# Designing a minibinder against a YtkA-like domain

The target is a YtkA-like domain-containing protein from *Thalassotalea*.

Target sequence: MLVNCTDHKPEKTINPICIDGQSACVVEVLNNQVDLKFNQQRLVAETPFIMRVDSSNNSEIIKVTGYMEGENMYMGKIPLMFNADKEGYYEAQGFVGSCGNTGMQWRIWITVTNNAEQSETFSITVPSYLR

Starting minibinder: NKKKKKKRKKNQIKIMKKLLKLMKEKYMKEIKNAKDKERIKAMFKEFMFQLDELMEFVEDLEASEEEIKEFKEYLEMFQEEFELIVEEAKAKLN

The two are predicted to dock like this:
Amino acid sequence: MLVNCTDHKPEKTINPICIDGQSACVVEVLNNQVDLKFNQQRLVAETPFIMRVDSSNNSEIIKVTGYMEGENMYMGKIPLMFNADKEGYYEAQGFVGSCGNTGMQWRIWITVTNNAEQSETFSITVPSYLR
Amino acid sequence: NKKKKKKRKKNQIKIMKKLLKLMKEKYMKEIKNAKDKERIKAMFKEFMFQLDELMEFVEDLEASEEEIKEFKEYLEMFQEEFELIVEEAKAKLN
């Protein structure tokens, strides 16, 4: 992915997985099972990542929105701007900051909207690390 | 305590600007790799949609009216820059 050297090498990207410390890998919402995954094994502060939201019936979900906030320390709200991929799942680029502490916990709020214009909001938590 | 909250609010704007930078880098890379004008137009529409979502998100932030205004002005300058890049890229294809 990188063409030129940067100051820091990015965290290695992988096929999306439910990462260690994620509070839930699958959530039932609007009669769909929604998988929640990340393209990195660990969320590292100041290193961008991709969050994937994939529904058991992708034709029923027409919109996904979300944001992150610190669970144990206020760090502001970080928007997750999801776009539908051509394969029917949703992805957003994300980024978490650091307060100089190790072992931050983040709450990720996700709202899904179906083709009947019903919406439901849920949340999960994930850890982040320094480096 | 009030000083920590002010510092955290300054972090909010810093985070938003970093997200914009990441967004710009993503779309610049995709525009450079686009093979036709139709792909560039699609990327522009996607970018504008994400900008609108970010504008709405900013209005809900716990920040002063002055900070929100400054960030919106930053977004407008960012949009103008991106529009020029899109037109330049379209011109190079034909």

All structures here are predictions, and each edit's effect on binding is computed from them rather than measured.

## The target's Glu46 and its Met81–Asn83 stretch

The first round makes K14R in the binder's first helix, where Lys14 has no steady contact with the target. Predicted binding is stronger, and the edit is kept. Arg14 takes over from the binder's Lys18 in a salt bridge to the target's Glu46, perhaps because its broad guanidinium group meets the carboxylate more easily. The binder's Tyr27 and Gln50 also gain hydrogen bonds to the target's Asn83.

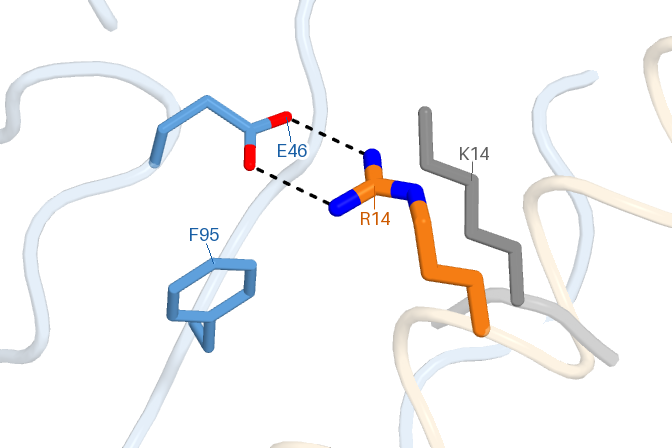
K14R beside the target's Glu46 and Phe95, with the old side chain in gray, the new one in orange and target residues in blue. Here and below, any dashes link polar atoms that lie close in one sampled model; only those that persist from model to model count as bonds in the text.

Round two tries Q50V in the second helix. Gln50 lies against the target's Met81 and hydrogen-bonds to both that residue's backbone and Asn83. The edit is computed to be unfavorable and is dropped. Val50 still touches Met81 but has no polar group, so the lost hydrogen bonds are the likely cost.

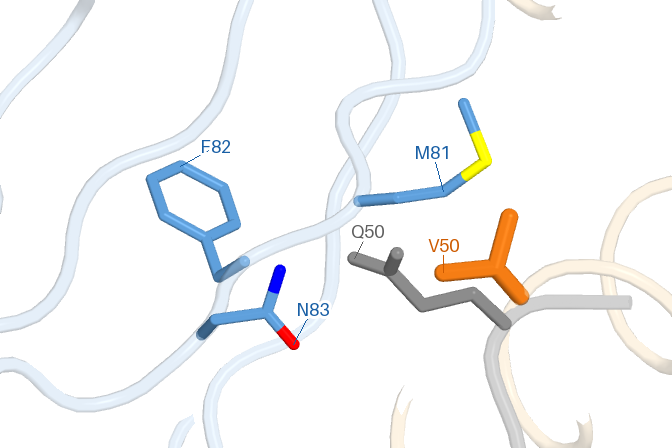
Q50V with the target's Met81, Phe82 and Asn83.

Next comes M23L, at a first-helix methionine that also rests on the target's Met81. Predicted binding is essentially unchanged, and Met23 stays. Leu23 only grazes the target's Met81 and Gln93, while the binder's Glu46 gains a hydrogen bond to Asn83. Either the methionine contact matters little or such adjustments offset its loss.

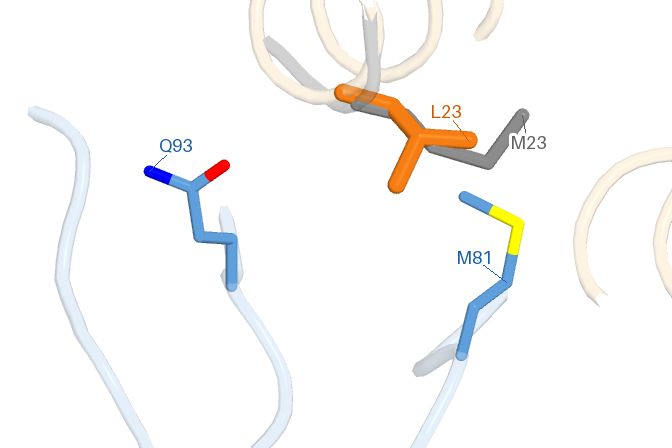
M23L near the target's Met81 and Gln93.

In round four, E46G removes the side chain of the binder's own Glu46, which brushes the target's Asn83. The edit is computed to be neutral and is not adopted. Gly46 makes no steady contact, suggesting that the glutamate contributes little here.

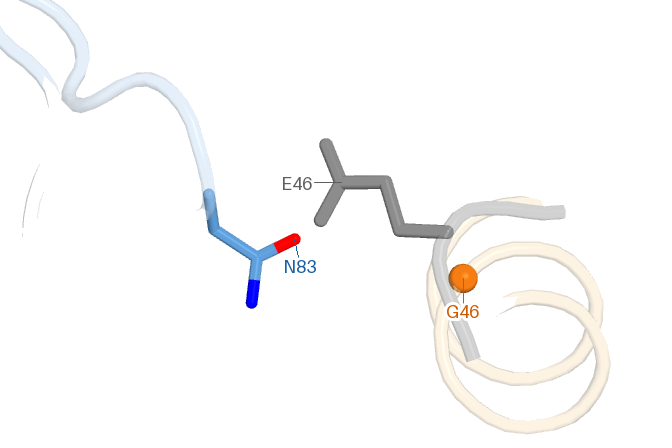
The binder's E46G edit opposite the target's Asn83.

Round five pairs M23H with Q50Y, replacing two residues that touch the target's Met81, the glutamine also bonding to Asn83. Predicted binding is weaker, so neither is kept. His23 makes only glancing contact, and the binder's Leu54 loses Met81. Tyr50, like valine, keeps the packing without the hydrogen bonds, a plausible cause that cannot be separated from the histidine's effect.

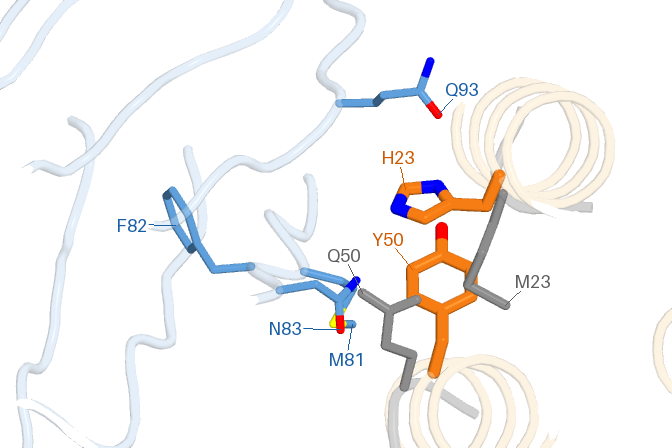
Q50Y and M23H with the target's Met81, Phe82, Asn83 and Gln93.

## The surface around the target's Pro79

Round six combines L19M and F57L. In the first helix, Leu19 sits on the target's Pro79, Gly94 and Phe95; in the second, Phe57 covers the target's Tyr67, Lys77 and Pro79. The pair is computed to be strongly unfavorable and is discarded. The binder no longer has a reliably predicted placement, so new contacts cannot be read. Both replacements are hydrophobic, which suggests that shape matters at one or both positions.

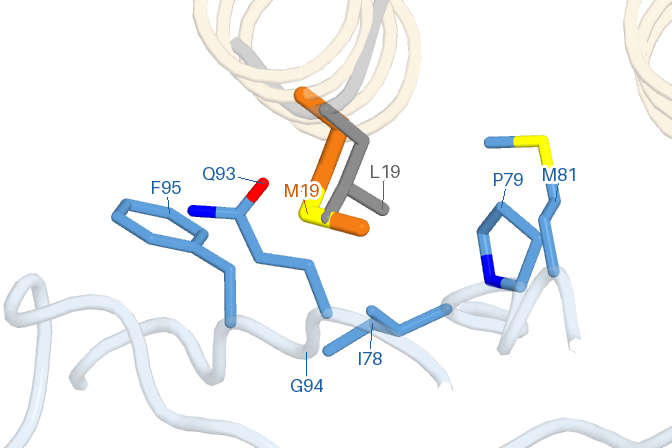
L19M with the target's Ile78, Pro79, Met81, Gln93, Gly94 and Phe95.

D60E, in round seven, lengthens a second-helix aspartate that has no lasting target contact. Predicted binding stays about level, and Asp60 remains. Glu60 finds no partner either, as might be expected of a similar side chain away from the interface.

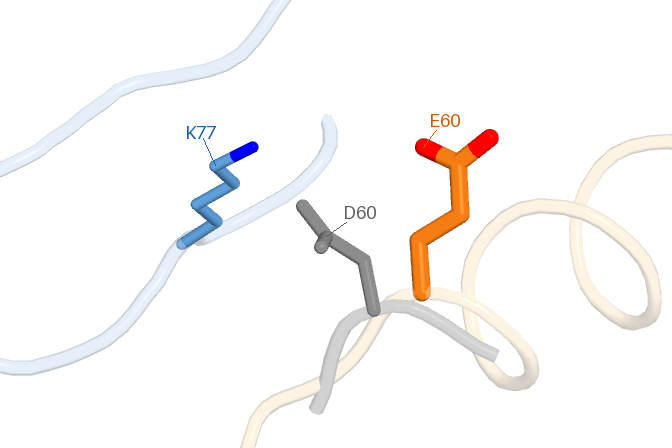
D60E and the target's Lys77.

## The target's loops and the Asn83 edge

Round eight makes R8H, R14M, I15L and E46D. Arg8 touches the target's Met73, Arg14 holds the salt bridge, Ile15 meets the target's Ile78, Phe95 and Gly97, and the binder's Glu46 skims Asn83. This set weakens predicted binding and is set aside. His8 shifts to the target's Met75, Asp46 still skims Asn83, Leu15 retains only Phe95, and uncharged Met14 loses the salt bridge. That loss and the thinner packing at position 15 may both contribute.

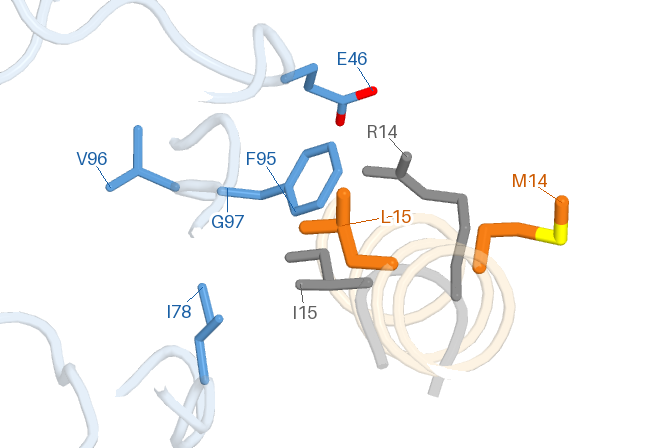
I15L and R14M with the target's Glu46, Ile78, Phe95, Val96 and Gly97.

Round nine tests F49M and Q50N in the second helix. Phe49 leans on the target's Lys63, while Gln50 has its contacts with Met81 and Asn83. The pair is computed to be favorable and joins Arg14 in the best design so far. Met49 has no steady contact. Asn50 gives up the backbone hydrogen bond but still packs against Met81 and bonds to Asn83. A shorter amide may make that bond with less loss of flexibility, although the gain could equally come from position 49.

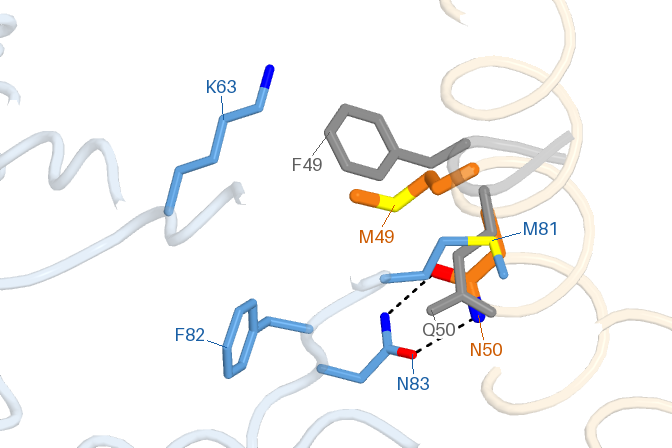
Q50N and F49M with the target's Lys63, Met81, Phe82 and Asn83.

## The target's strands from Ile78 to Met81

Round ten introduces Q12L, L19R, L54H and E62W. Gln12 touches the target's Gly76 and bonds to the Lys77 backbone, Leu19 and Leu54 share the target's Pro79, and Glu62, in a binder loop, grazes the target's Tyr74. Predicted binding is much weaker, and all four are dropped. Leu12 loses the Lys77 bond and Trp62 gains one, while His54 touches only the target's Met81. Arg19 bonds to the backbone of the target's Pro79 and Gln93 but leaves Phe95, and the binder's bonds to Asn83 disappear. Placing a charge on a largely nonpolar patch probably costs more than the new bonds return.

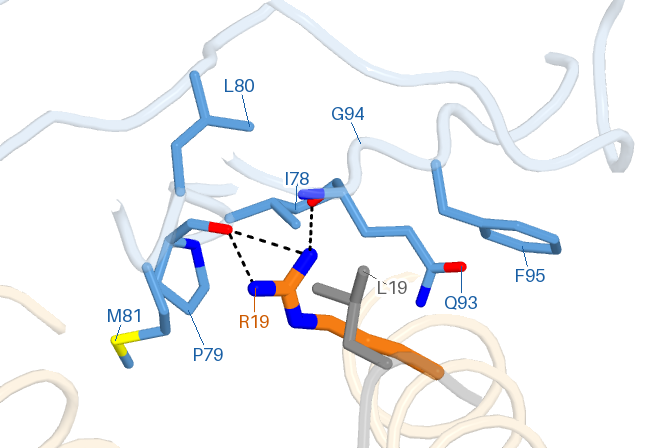
L19R with the target's Ile78 to Met81 and Gln93 to Phe95.

Round eleven makes L19Q, N50S, E53D and F57H. Leu19 and Phe57 flank the target's Pro79, Asn50 bonds to its Asn83, and Glu53 touches its Thr65. Computed as strongly unfavorable, the set is abandoned. The binder adopts a different pose, with Gln19 on the target's Ile78 and Phe95, Ser50 bonded to its Lys77 backbone, and Asp53 and His57 at its Tyr74. Making two hydrophobic contacts polar may have undermined the original arrangement.

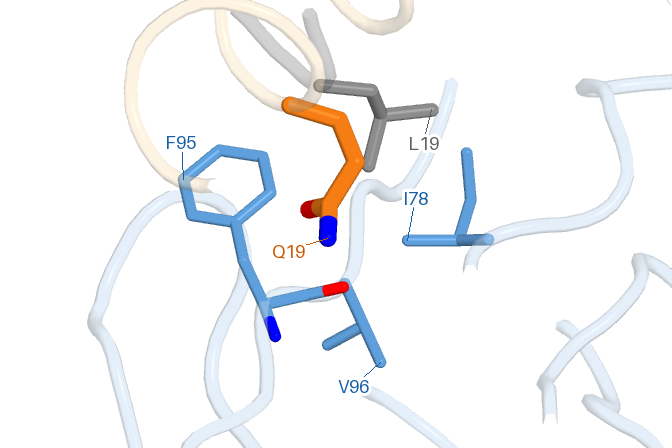
L19Q with the target's Ile78, Phe95 and Val96, the old binder overlaid on the new pose.

Round twelve brings R14H, Y27L, L54I and D60E. Arg14 pairs with the target's Glu46, Tyr27 bonds to its Asn83, Leu54 spans its Pro79 and Met81, and Asp60 is free. Predicted binding falls sharply, and the edits are not retained. His14 scarcely reaches Glu46, Ile54 keeps only Met81, and both Leu27 and Asn50 lack a bond to Asn83. Since D60E alone was neutral, these losses are the likelier explanation.

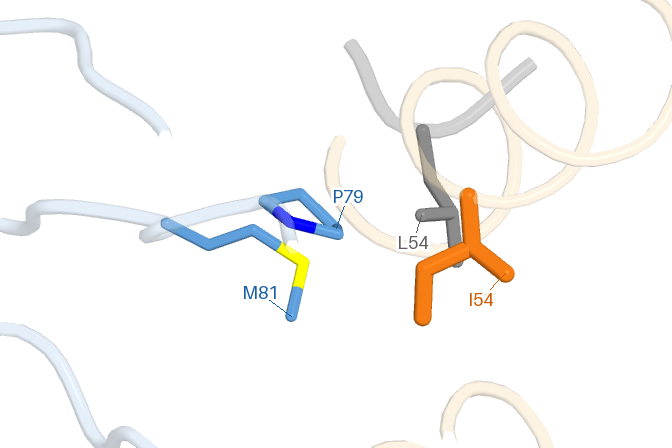
L54I with the target's Pro79 and Met81.

Round thirteen applies I15V, E30L and E53I. Ile15 now rests on the target's Ile78 and Phe95, Glu30 has no steady partner, and Glu53 touches the target's Thr65. The combination is computed to be favorable, and all three are carried forward. Val15 preserves both contacts, Leu30 makes none, and Ile53 packs against the target's Met81. The binder's Leu22 and Lys26 also engage the target's Gln93, though Gln12 loses its bond to Lys77. A nonpolar neighbor for Met81 is a plausible benefit, but no edit is isolated.

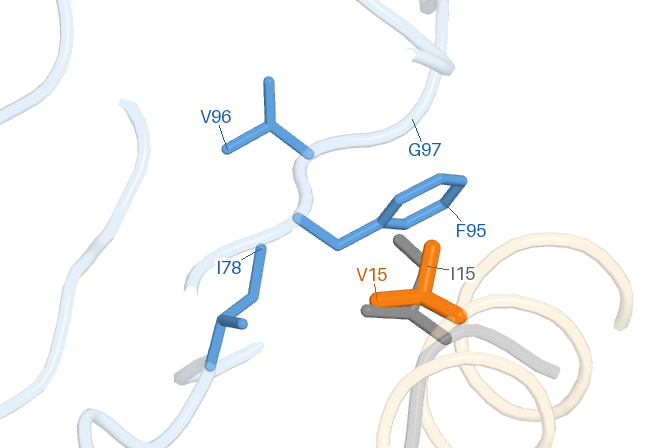
I15V with the target's Ile78, Phe95, Val96 and Gly97.

## The target's Met73–Lys77 loop

Round fourteen consists of R8A, K32E and E46Q. Arg8 lies on the target's Met73, Lys32 has no steady contact, and the binder's Glu46 now packs against Asn83. Predicted binding is weaker, so the best design so far stands. Ala8 only brushes the target's Tyr74 and Met75, Glu32 remains free, and Gln46 keeps its packing. Alanine is probably too short to cover the loop as arginine did, and Asn50 also loses its bond to Asn83.

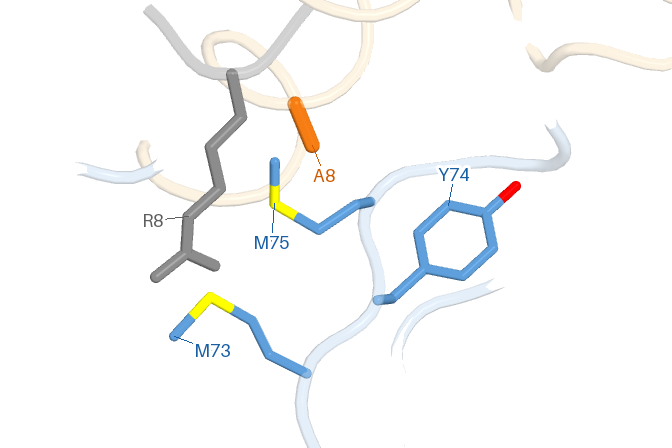
R8A beside the target's Met73, Tyr74 and Met75.

Round fifteen makes Q12Y, M16W and L22I along the first helix. Gln12 contacts the target's Met75 and Gly76, Met16 its Pro79, and Leu22 its Pro48 and Gln93. These edits are computed to be strongly unfavorable and are left behind. Tyr12 adds the target's Tyr74, Trp16 bonds to its Lys77 backbone, and Ile22 keeps both partners but loses a backbone bond to Gln93. Meanwhile Leu19 loses Pro79 and Asn50 loses Asn83, suggesting that the bulky rings disturb how the helices settle.

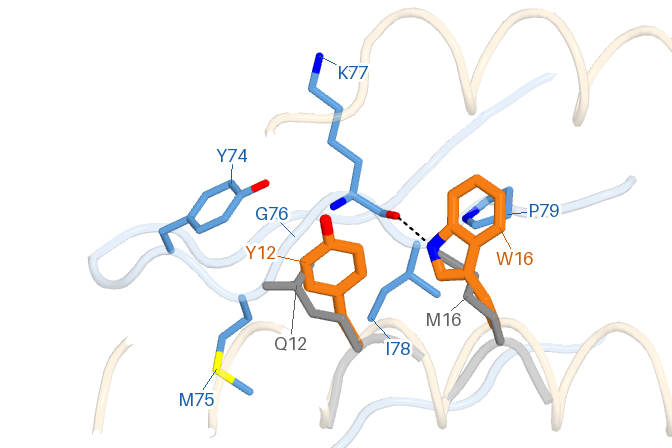
Q12Y and M16W along the target's Tyr74 to Pro79.

Round sixteen combines K10E, N11I, M23S and K24Y. The two lysines make no steady contact, Asn11 lightly touches the target's Glu46, Met75, Gly97 and Ser98, and Met23 rests on its Met81. Predicted binding strengthens, and the set is kept. Ile11 packs against Met75 and Gly97, Ser23 has a backbone hydrogen bond with the target's Gln93, and Glu10 and Tyr24 stay free. Isoleucine plausibly suits the nonpolar patch between the loops better than an amide does, though the edits share the credit.

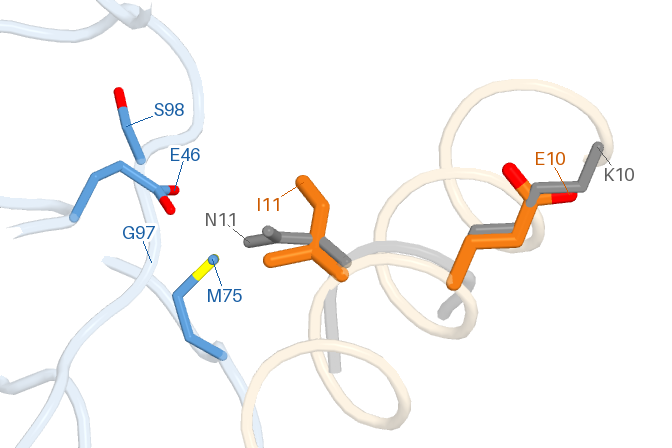
N11I and K10E with the target's Glu46, Met75, Gly97 and Ser98.

## What the target asks of a binder

The best design overall carries K10E, N11I, K14R, I15V, M23S, K24Y, E30L, F49M, Q50N and E53I. Its interface is confidently modelled, and its predicted binding is much stronger than the starting design's.

Final sequence: NKKKKKKRKEIQIRVMKKLLKLSYEKYMKLIKNAKDKERIKAMFKEFMMNLDILMEFVEDLEASEEEIKEFKEYLEMFQEEFELIVEEAKAKLN

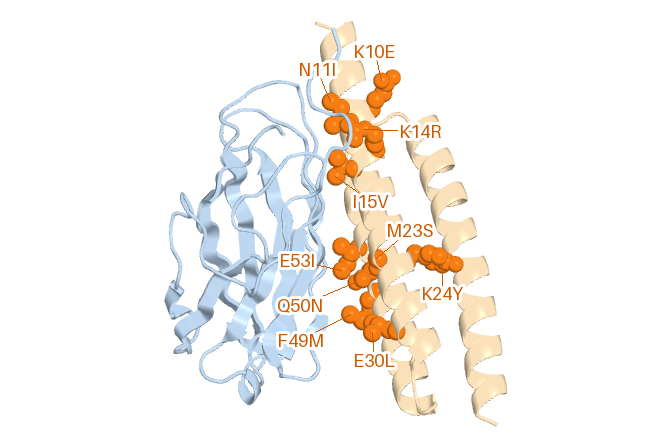
The final complex, with the target in pale blue, the binder in pale orange and side chains that differ from the start as orange spheres.

The predictions favor a closely fitted hydrophobic center, with the binder's Val15, Met16, Leu19 and Phe57 covering the target's Ile78, Pro79 and Phe95. Nonpolar side chains at binder positions 53 and 54 suit the target's Met81, as Ile11 suits its Met75 and Gly97, although these preferences rest on combined edits.

At the edges, they favor arginine at binder position 14 for the target's Glu46, an amide at 50 and tyrosine at 27 for its Asn83, and a long side chain at 8 for its Met73. Binder positions 23, 46 and 60 appear more tolerant. The predictions argue against polar or charged residues at 19, smaller replacements for Phe57, bulky rings together at 12 and 16, and edits that give up the hydrogen bonds to Asn83, even when new contacts form elsewhere.